The binder covered a polar, largely positively charged surface on the target, a tRNA nuclease CdiA C-terminal domain-containing protein from Actinomycetes. Helices rich in asparagine and lysine formed most of this patch, with a strand and arginine-bearing loops at its edges.

Target sequence: MNSEGSHVQALPESTTPGVRRPDATVDGIPTEFKSLSVGARANTVKNALNSAKGQARTAIIDGRGSGLTEELAQEGLNKFLRHNPNRMDSIRILGDGYDITWP

Starting minibinder, 89 residues: SEYEELKEDFKESLREGLSPADLLAALAALVEAAKKEGVSVDKVAEFLARNVSEETLEAIREAHKTAPKIENSEIVKEVIEKALKLLRS

Modelled complex:
């Protein structure tokens, strides 16, 4: 089966991070899904990624509806990558009006 | 150092009022850095006891019980428990 990670059709609704299992249906690639609560900031993203890195090498962070700006999402991603440059294969951060993919 | 930077990030997360689950994730990262740099569990617990209220530490401990498996979970638990012991002594 070919990878379908870049074409994930529907992501879970925003939910509290840390209480849900990764969605292993992303084309067989173990993927950690985290949802951000209202009021999320750069450290919220960094902390979610720190939690995800223990579960999978691919993470999708759903920040839609959280109020998280693209700048703060990118800042949180950069803070995470500074100390974890080789820990993940793929990170995607969704927000209102933006969709950050790394690398 | 990474440990010193993460201590400052943790204090920032406290000031911003981030959730116990977010603080737990931050603590796990701090413990990982402490382990890599040879910083003892006791020193991390002292940092927590000086900077985190007993109420917040209890909330982080509760989050730890229900969280997905985190890195260094046993060390994180030990650090939390030692910090609570320090605050209660």
């Amino acid at each position: 089966m070919n990878s379908e990670g870049s074409h994930v059709q529907a992501l879970p609704e925003s939910t509290t991070p840390g209480v849900r299992r990764p969605d292993a249906t992303v084309d067989g690639i173990p993927t950690e899904f985290k949802s951000l609560s209202v009021g999320a900031r750069a450290n919220t993203v960094k902390n979610a990624l720190n939690s995800a890195k223990g579960q999978a090498r691919t993470a999708i962070i759903d920040g839609r509806g959280s109020g998280l700006t693209e700048e703060l999402a990118q800042e949180g991603l950069n803070k995470f990558l500074r100390h974890n440059p080789n820990r993940m294969d793929s990170i995607r951060i969704l927000g209102d009006g933006y969709d950050i993919t790394w690398p | 150092s990474e440990y010193e930077e993460l201590k400052e990030d943790f204090k920032e997360s406290l000031r911003e009022g981030l959730s116990p689950a977010d603080l737990l994730a931050a603590l796990a990262a701090l413990v990982e850095a402490a382990k890599k740099e040879g910083v003892s569990v006791d020193k991390v617990a002292e940092f927590l006891a000086r900077n985190v209220s007993e109420e917040t530490l209890e909330a982080i401990r509760e989050a730890h019980k229900t969280a997905p498996k985190i890195e260094n979970s046993e060390i994180v638990k030990e650090v939390i428990e030692k910090a609570l012991k320090l605050l209660r002594s």

The binder's first helix set E5, D9 and E12 against the target's R82 and K79. Its second helix laid A25 and A29 on target N47 and N50, while E32 paired with target K53 and R87. All structures and outcomes here were computed, and none was confirmed by experiment. Each design was made from, and compared with, the best one so far, called the reference.

A26→G, in the binder's second helix, was predicted to improve binding greatly. Alanine and glycine both only grazed target N47, but elsewhere binder E5 gained packing against target R82, and binder D9 a backbone hydrogen bond with target N43. Removing the methyl group may have let the helices settle more favorably. This design became the reference.

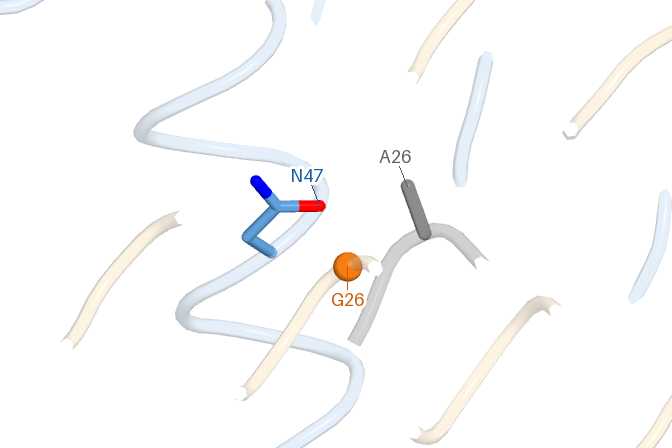
A26→G beside target N47, with the old side chain in gray, the new in orange and target residues in blue. Only one of the repeated predictions is pictured each time, with dashes for its possible hydrogen bonds; some don't hold up in repeat predictions, and the text doesn't count them.

L6→G, D9→A and A25→K together underperformed badly in silico. In the reference, L6 had brushed target K46, D9 had formed salt bridges with target K46 and K79, and A25 had rested on target N47. The variant could not be placed reliably. Lost charge pairing, a loosened helix or a crowded lysine could each have contributed.

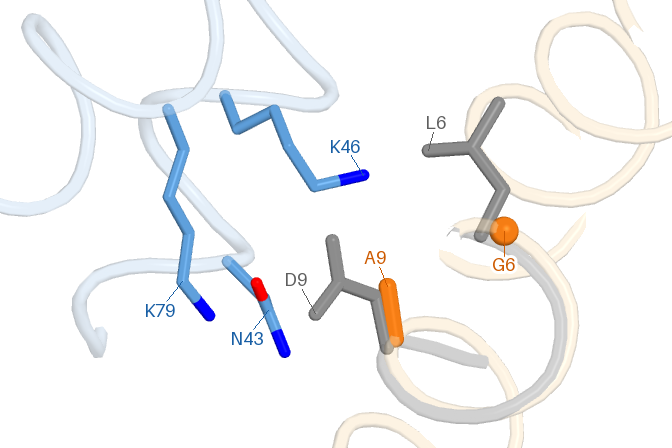
D9→A and L6→G, overlaid on the earlier pose, with target N43, K46 and K79.

K69→P, in a binder loop, was predicted to be tolerated, with no real gain. Neither residue made more than glancing contact with target Q55, and the reference kept its lysine.

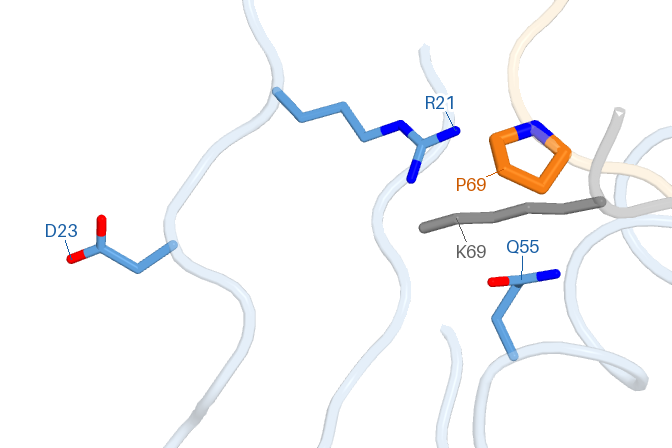
K69→P with target R21, D23 and Q55.

E16→H, in the first helix, was predicted to be severely damaging. The glutamate had lain against target R41 in a salt bridge, which a mostly neutral histidine would not be expected to reproduce. No dependable complex emerged to show what histidine did instead, and the design was dropped.

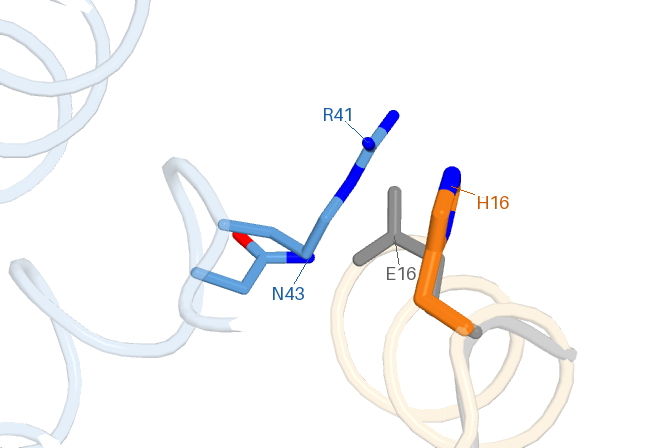
E16→H, superimposed on the earlier pose, near target R41 and N43.

When E16→H came with D22→Y and A25→G, the design outperformed the reference in silico. H16 now leaned on target R41 and hydrogen-bonded to it. Y22 kept the aspartate's backbone hydrogen bond with target N47, added one to the backbone of target S35, and packed against target L36, T44 and A48. G25 merely skimmed target N47, N50 and S51, while binder S13 gained a hydrogen bond to N47. Either the ring's packing or the room left by glycine might have helped, and this design alone could not separate them. All three changes were carried forward.

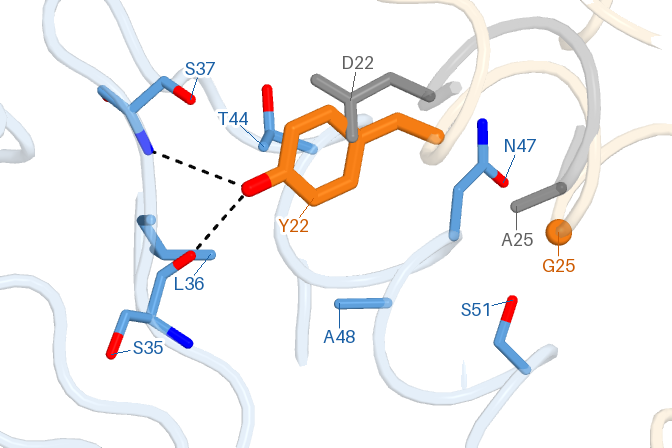
D22→Y and A25→G among target S35, L36, T44, N47, A48 and S51.

On this new reference, K69→P was predicted to impair binding sharply. The lysine now packed against target Q55, which proline scarcely reached, although binder E12 gained a hydrogen bond to target N43. These modest differences did not explain so large a setback, and the change was not kept.

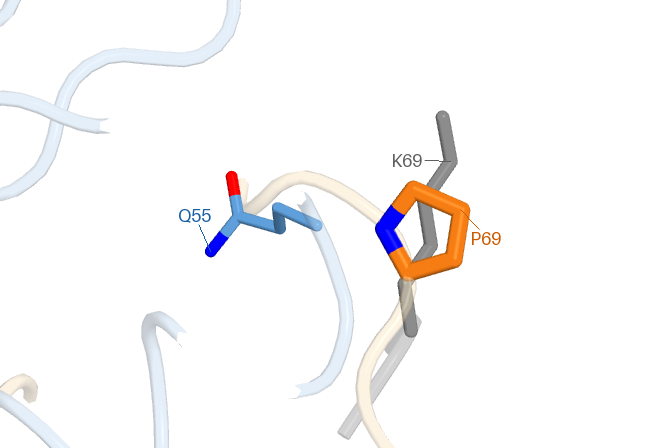
K69→P next to target Q55.

A21→K, in the second helix, left predicted binding about level. Alanine had lightly touched target S51, whereas lysine formed a salt bridge with the target's E32, close to the like charge of target K34. The binder shifted, pairing its E2 and E5 with target K53 and K46, but its D9 lost contacts with target N43, K46 and K79. Gains and losses apparently cancelled, so the reference stood.

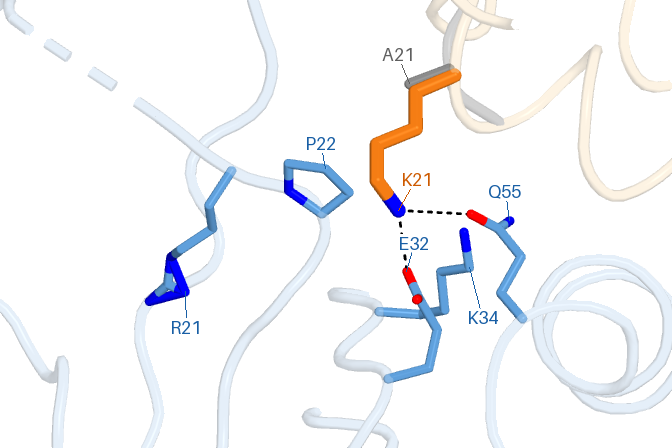
A21→K, with the old binder laid onto the new pose, near target E32 and K34.

The combination of S13→D, A67→L and K69→P underperformed in silico. D13 preserved serine's hydrogen bonds to target N43 and N47, L67 brushed target R20 where alanine had no steady partner, and P69 traded packing on target Q55 for a backbone hydrogen bond. Meanwhile, binder D9 loosened its hold on target N43 and K46, and binder L18 its hold on target T44. Those losses may have mattered, but no single change could be blamed.

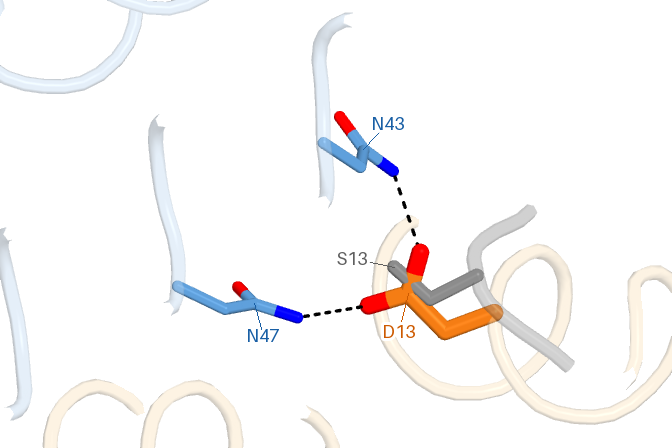
S13→D with target N43 and N47.

Y22→Q, E32→D and K69→L were jointly predicted to be very damaging, and no trustworthy arrangement was found. The changes removed the ring lying on target L36, T44 and A48, shortened the acid that reached target K53 and R87, and replaced the lysine against target Q55. Aspartate keeps glutamate's charge but may have lacked its reach, a possibility not tested separately.

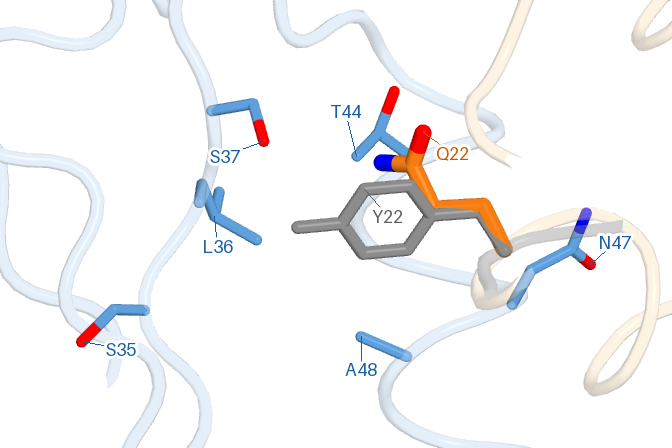
Y22→Q, overlaid on the earlier pose, with target S35, L36, T44, N47 and A48.

The conservative loop change I70→V was predicted to impair binding. Both side chains sat at the fringe of target S51, so the contacts offered no explanation. Isoleucine stayed.

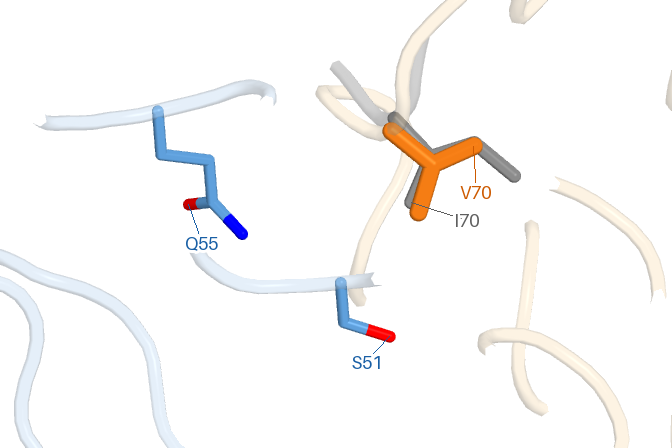
I70→V near target S51 and Q55.

Reverting with Y22→D was predicted to be tolerated. The contacts with target S35, L36, T44 and A48 vanished, leaving only the backbone hydrogen bond with target N47, so the ring seemed to contribute less than its packing suggested. This design also differed from the unsuccessful lone E16→H variant only by A25→G, which pointed to glycine as the helpful change in that background. The reference retained Y22.

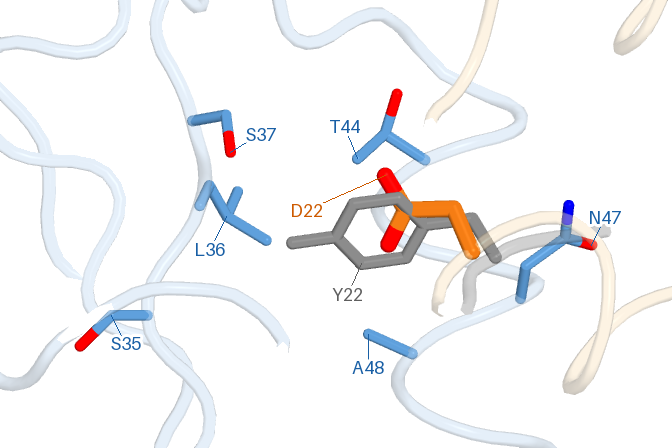
Y22→D beside target S35, L36, T44, N47 and A48.

A design carrying S13→M, Y22→F and A29→L underperformed by a wide margin in silico, with no credible placement on the target. It removed the hydroxyl groups of S13, a partner of target N43 and N47, and of Y22, a partner of target S35. It also enlarged the alanine resting on target N50. Since tyrosine had been dispensable, positions 13 and 29 were the likelier suspects, though neither was isolated.

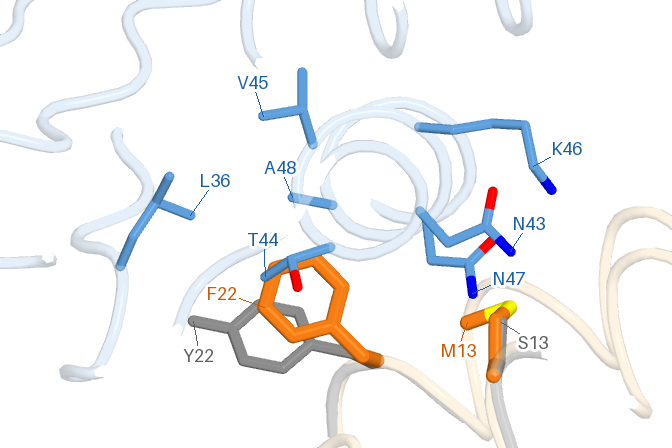
Y22→F and S13→M, superimposed on the earlier pose, with target L36, N43, T44, N47 and A48.

L18→E, A21→K and K69→P together were predicted to be advantageous. Leucine had packed against target N43 and T44; glutamate still lay on T44 and added hydrogen bonds to target T44 and N47, plausibly a better match for this polar patch. K21 only grazed target S35. P69 made a backbone hydrogen bond with target Q55, against which binder P68 now packed. Binder E12 gained a hydrogen bond to target N43 as S13 lost one, and binder E32 gave up its salt bridge with target R87. Because proline alone had hurt this reference, the benefit probably depended on one or both of its companions. All three entered the new reference.

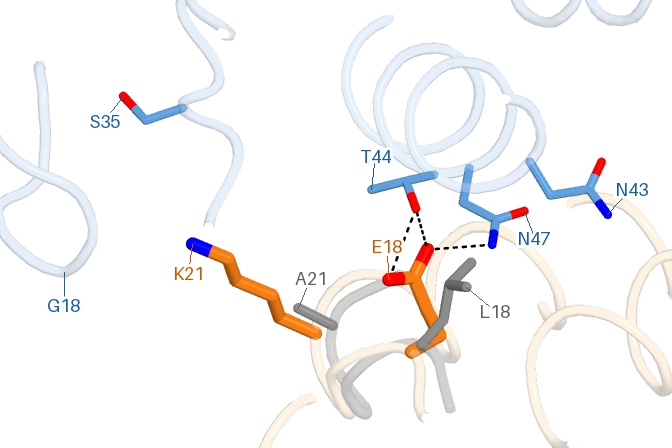
L18→E and A21→K with target S35, N43, T44 and N47.

A29→F, in the second helix, was predicted to be damaging. Alanine had rested on target N50 alone, while the ring also reached target K46, F80 and H83. Binder E2 and L6 gained contacts with H83, but binder E5 lost its hydrogen bond to that residue. The bulk may have disturbed a close fit despite the added contacts, and alanine was retained.

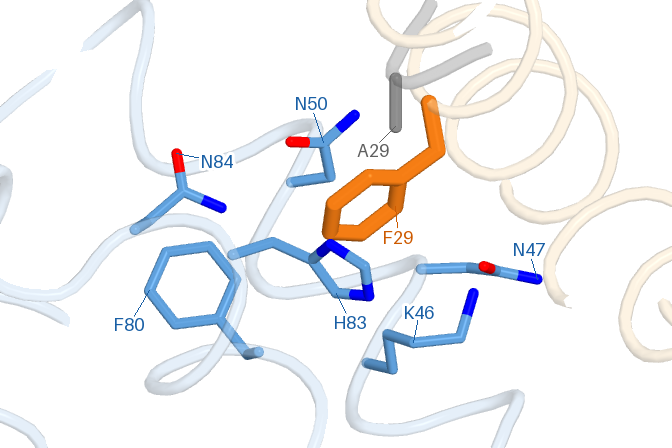
A29→F among target K46, N50, F80 and H83.

On its own, S13→D made little difference to predicted binding. Aspartate kept serine's hydrogen bond to target N47, added one to target N43 and formed a salt bridge with target R41. Binder E18 and E32 also gained salt bridges with target R41 and R87, while binder E12 lost its bond to N43. The cost of stripping water from charged groups may have offset the gains. The reference was unchanged.

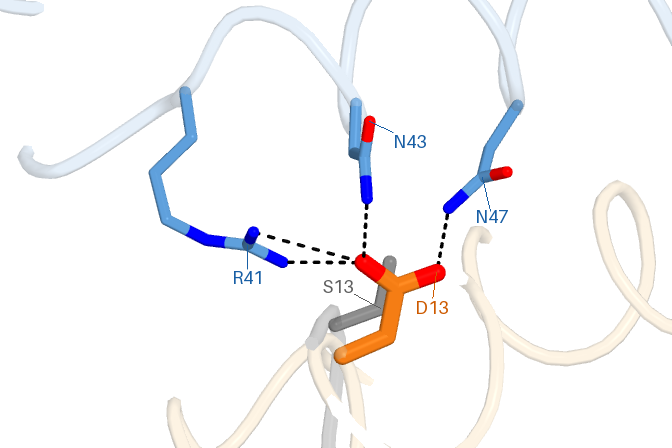
S13→D with target R41, N43 and N47.

E2→I, H16→E and Y22→D performed on a par with the reference in silico. Isoleucine packed against target H83 as glutamate had, E16 restored the salt bridge with target R41, and D22 shed the ring's contacts while keeping the backbone hydrogen bond with target N47. The changes could have been individually neutral or mutually compensating, and none was adopted.

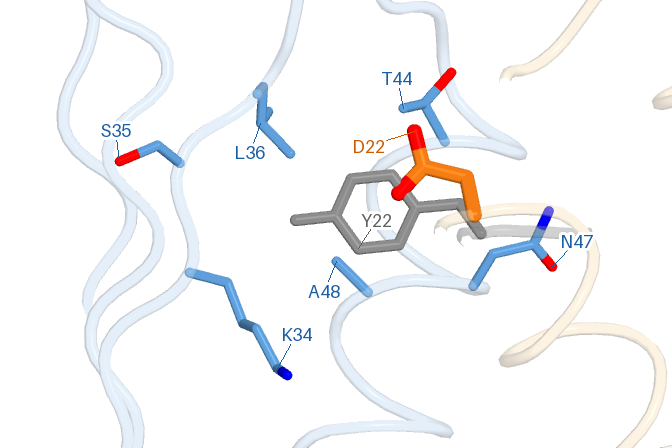
Y22→D near target K34, S35, L36, T44, N47 and A48.

The best design overall carried E16→H, L18→E, A21→K, D22→Y, A25→G, A26→G and K69→P. It was predicted to bind far better than the starting design, with a confidently modelled interface.

Final sequence: SEYEELKEDFKESLRHGESPKYLLGGLAALVEAAKKEGVSVDKVAEFLARNVSEETLEAIREAHKTAPPIENSEIVKEVIEKALKLLRS

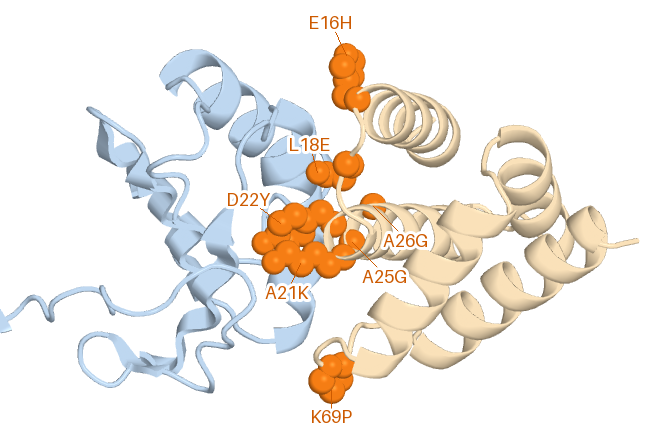
The whole final complex, with the target in pale blue, the binder in pale orange and side chains that differ from the start as orange spheres.

The predictions favored a binder that met this target's basic residues with acids: E5 at target R82, D9 at K46 and K79, E12 at R41, E32 at K53 and E71 at R87. Around target N43, T44 and N47, they favored hydrogen-bonding side chains, with serine or aspartate at binder position 13 and, as part of a combination, glutamate at 18. Where the second helix crossed target N47 and N50, small residues did best: glycine at 26, glycine at 25 on less direct evidence, and alanine at 29.

Binder position 22 accepted tyrosine or aspartate, both of which kept the backbone hydrogen bond with target N47. Histidine at 16 and proline at 69 depended heavily on the accompanying sequence. The predictions argued against bulk at 29 and trimming I70, and more tentatively against combinations that removed D9's charge, put lysine at 25 or shortened the binder's E32. Across this surface, they favored a close, polar fit over simply adding contacts.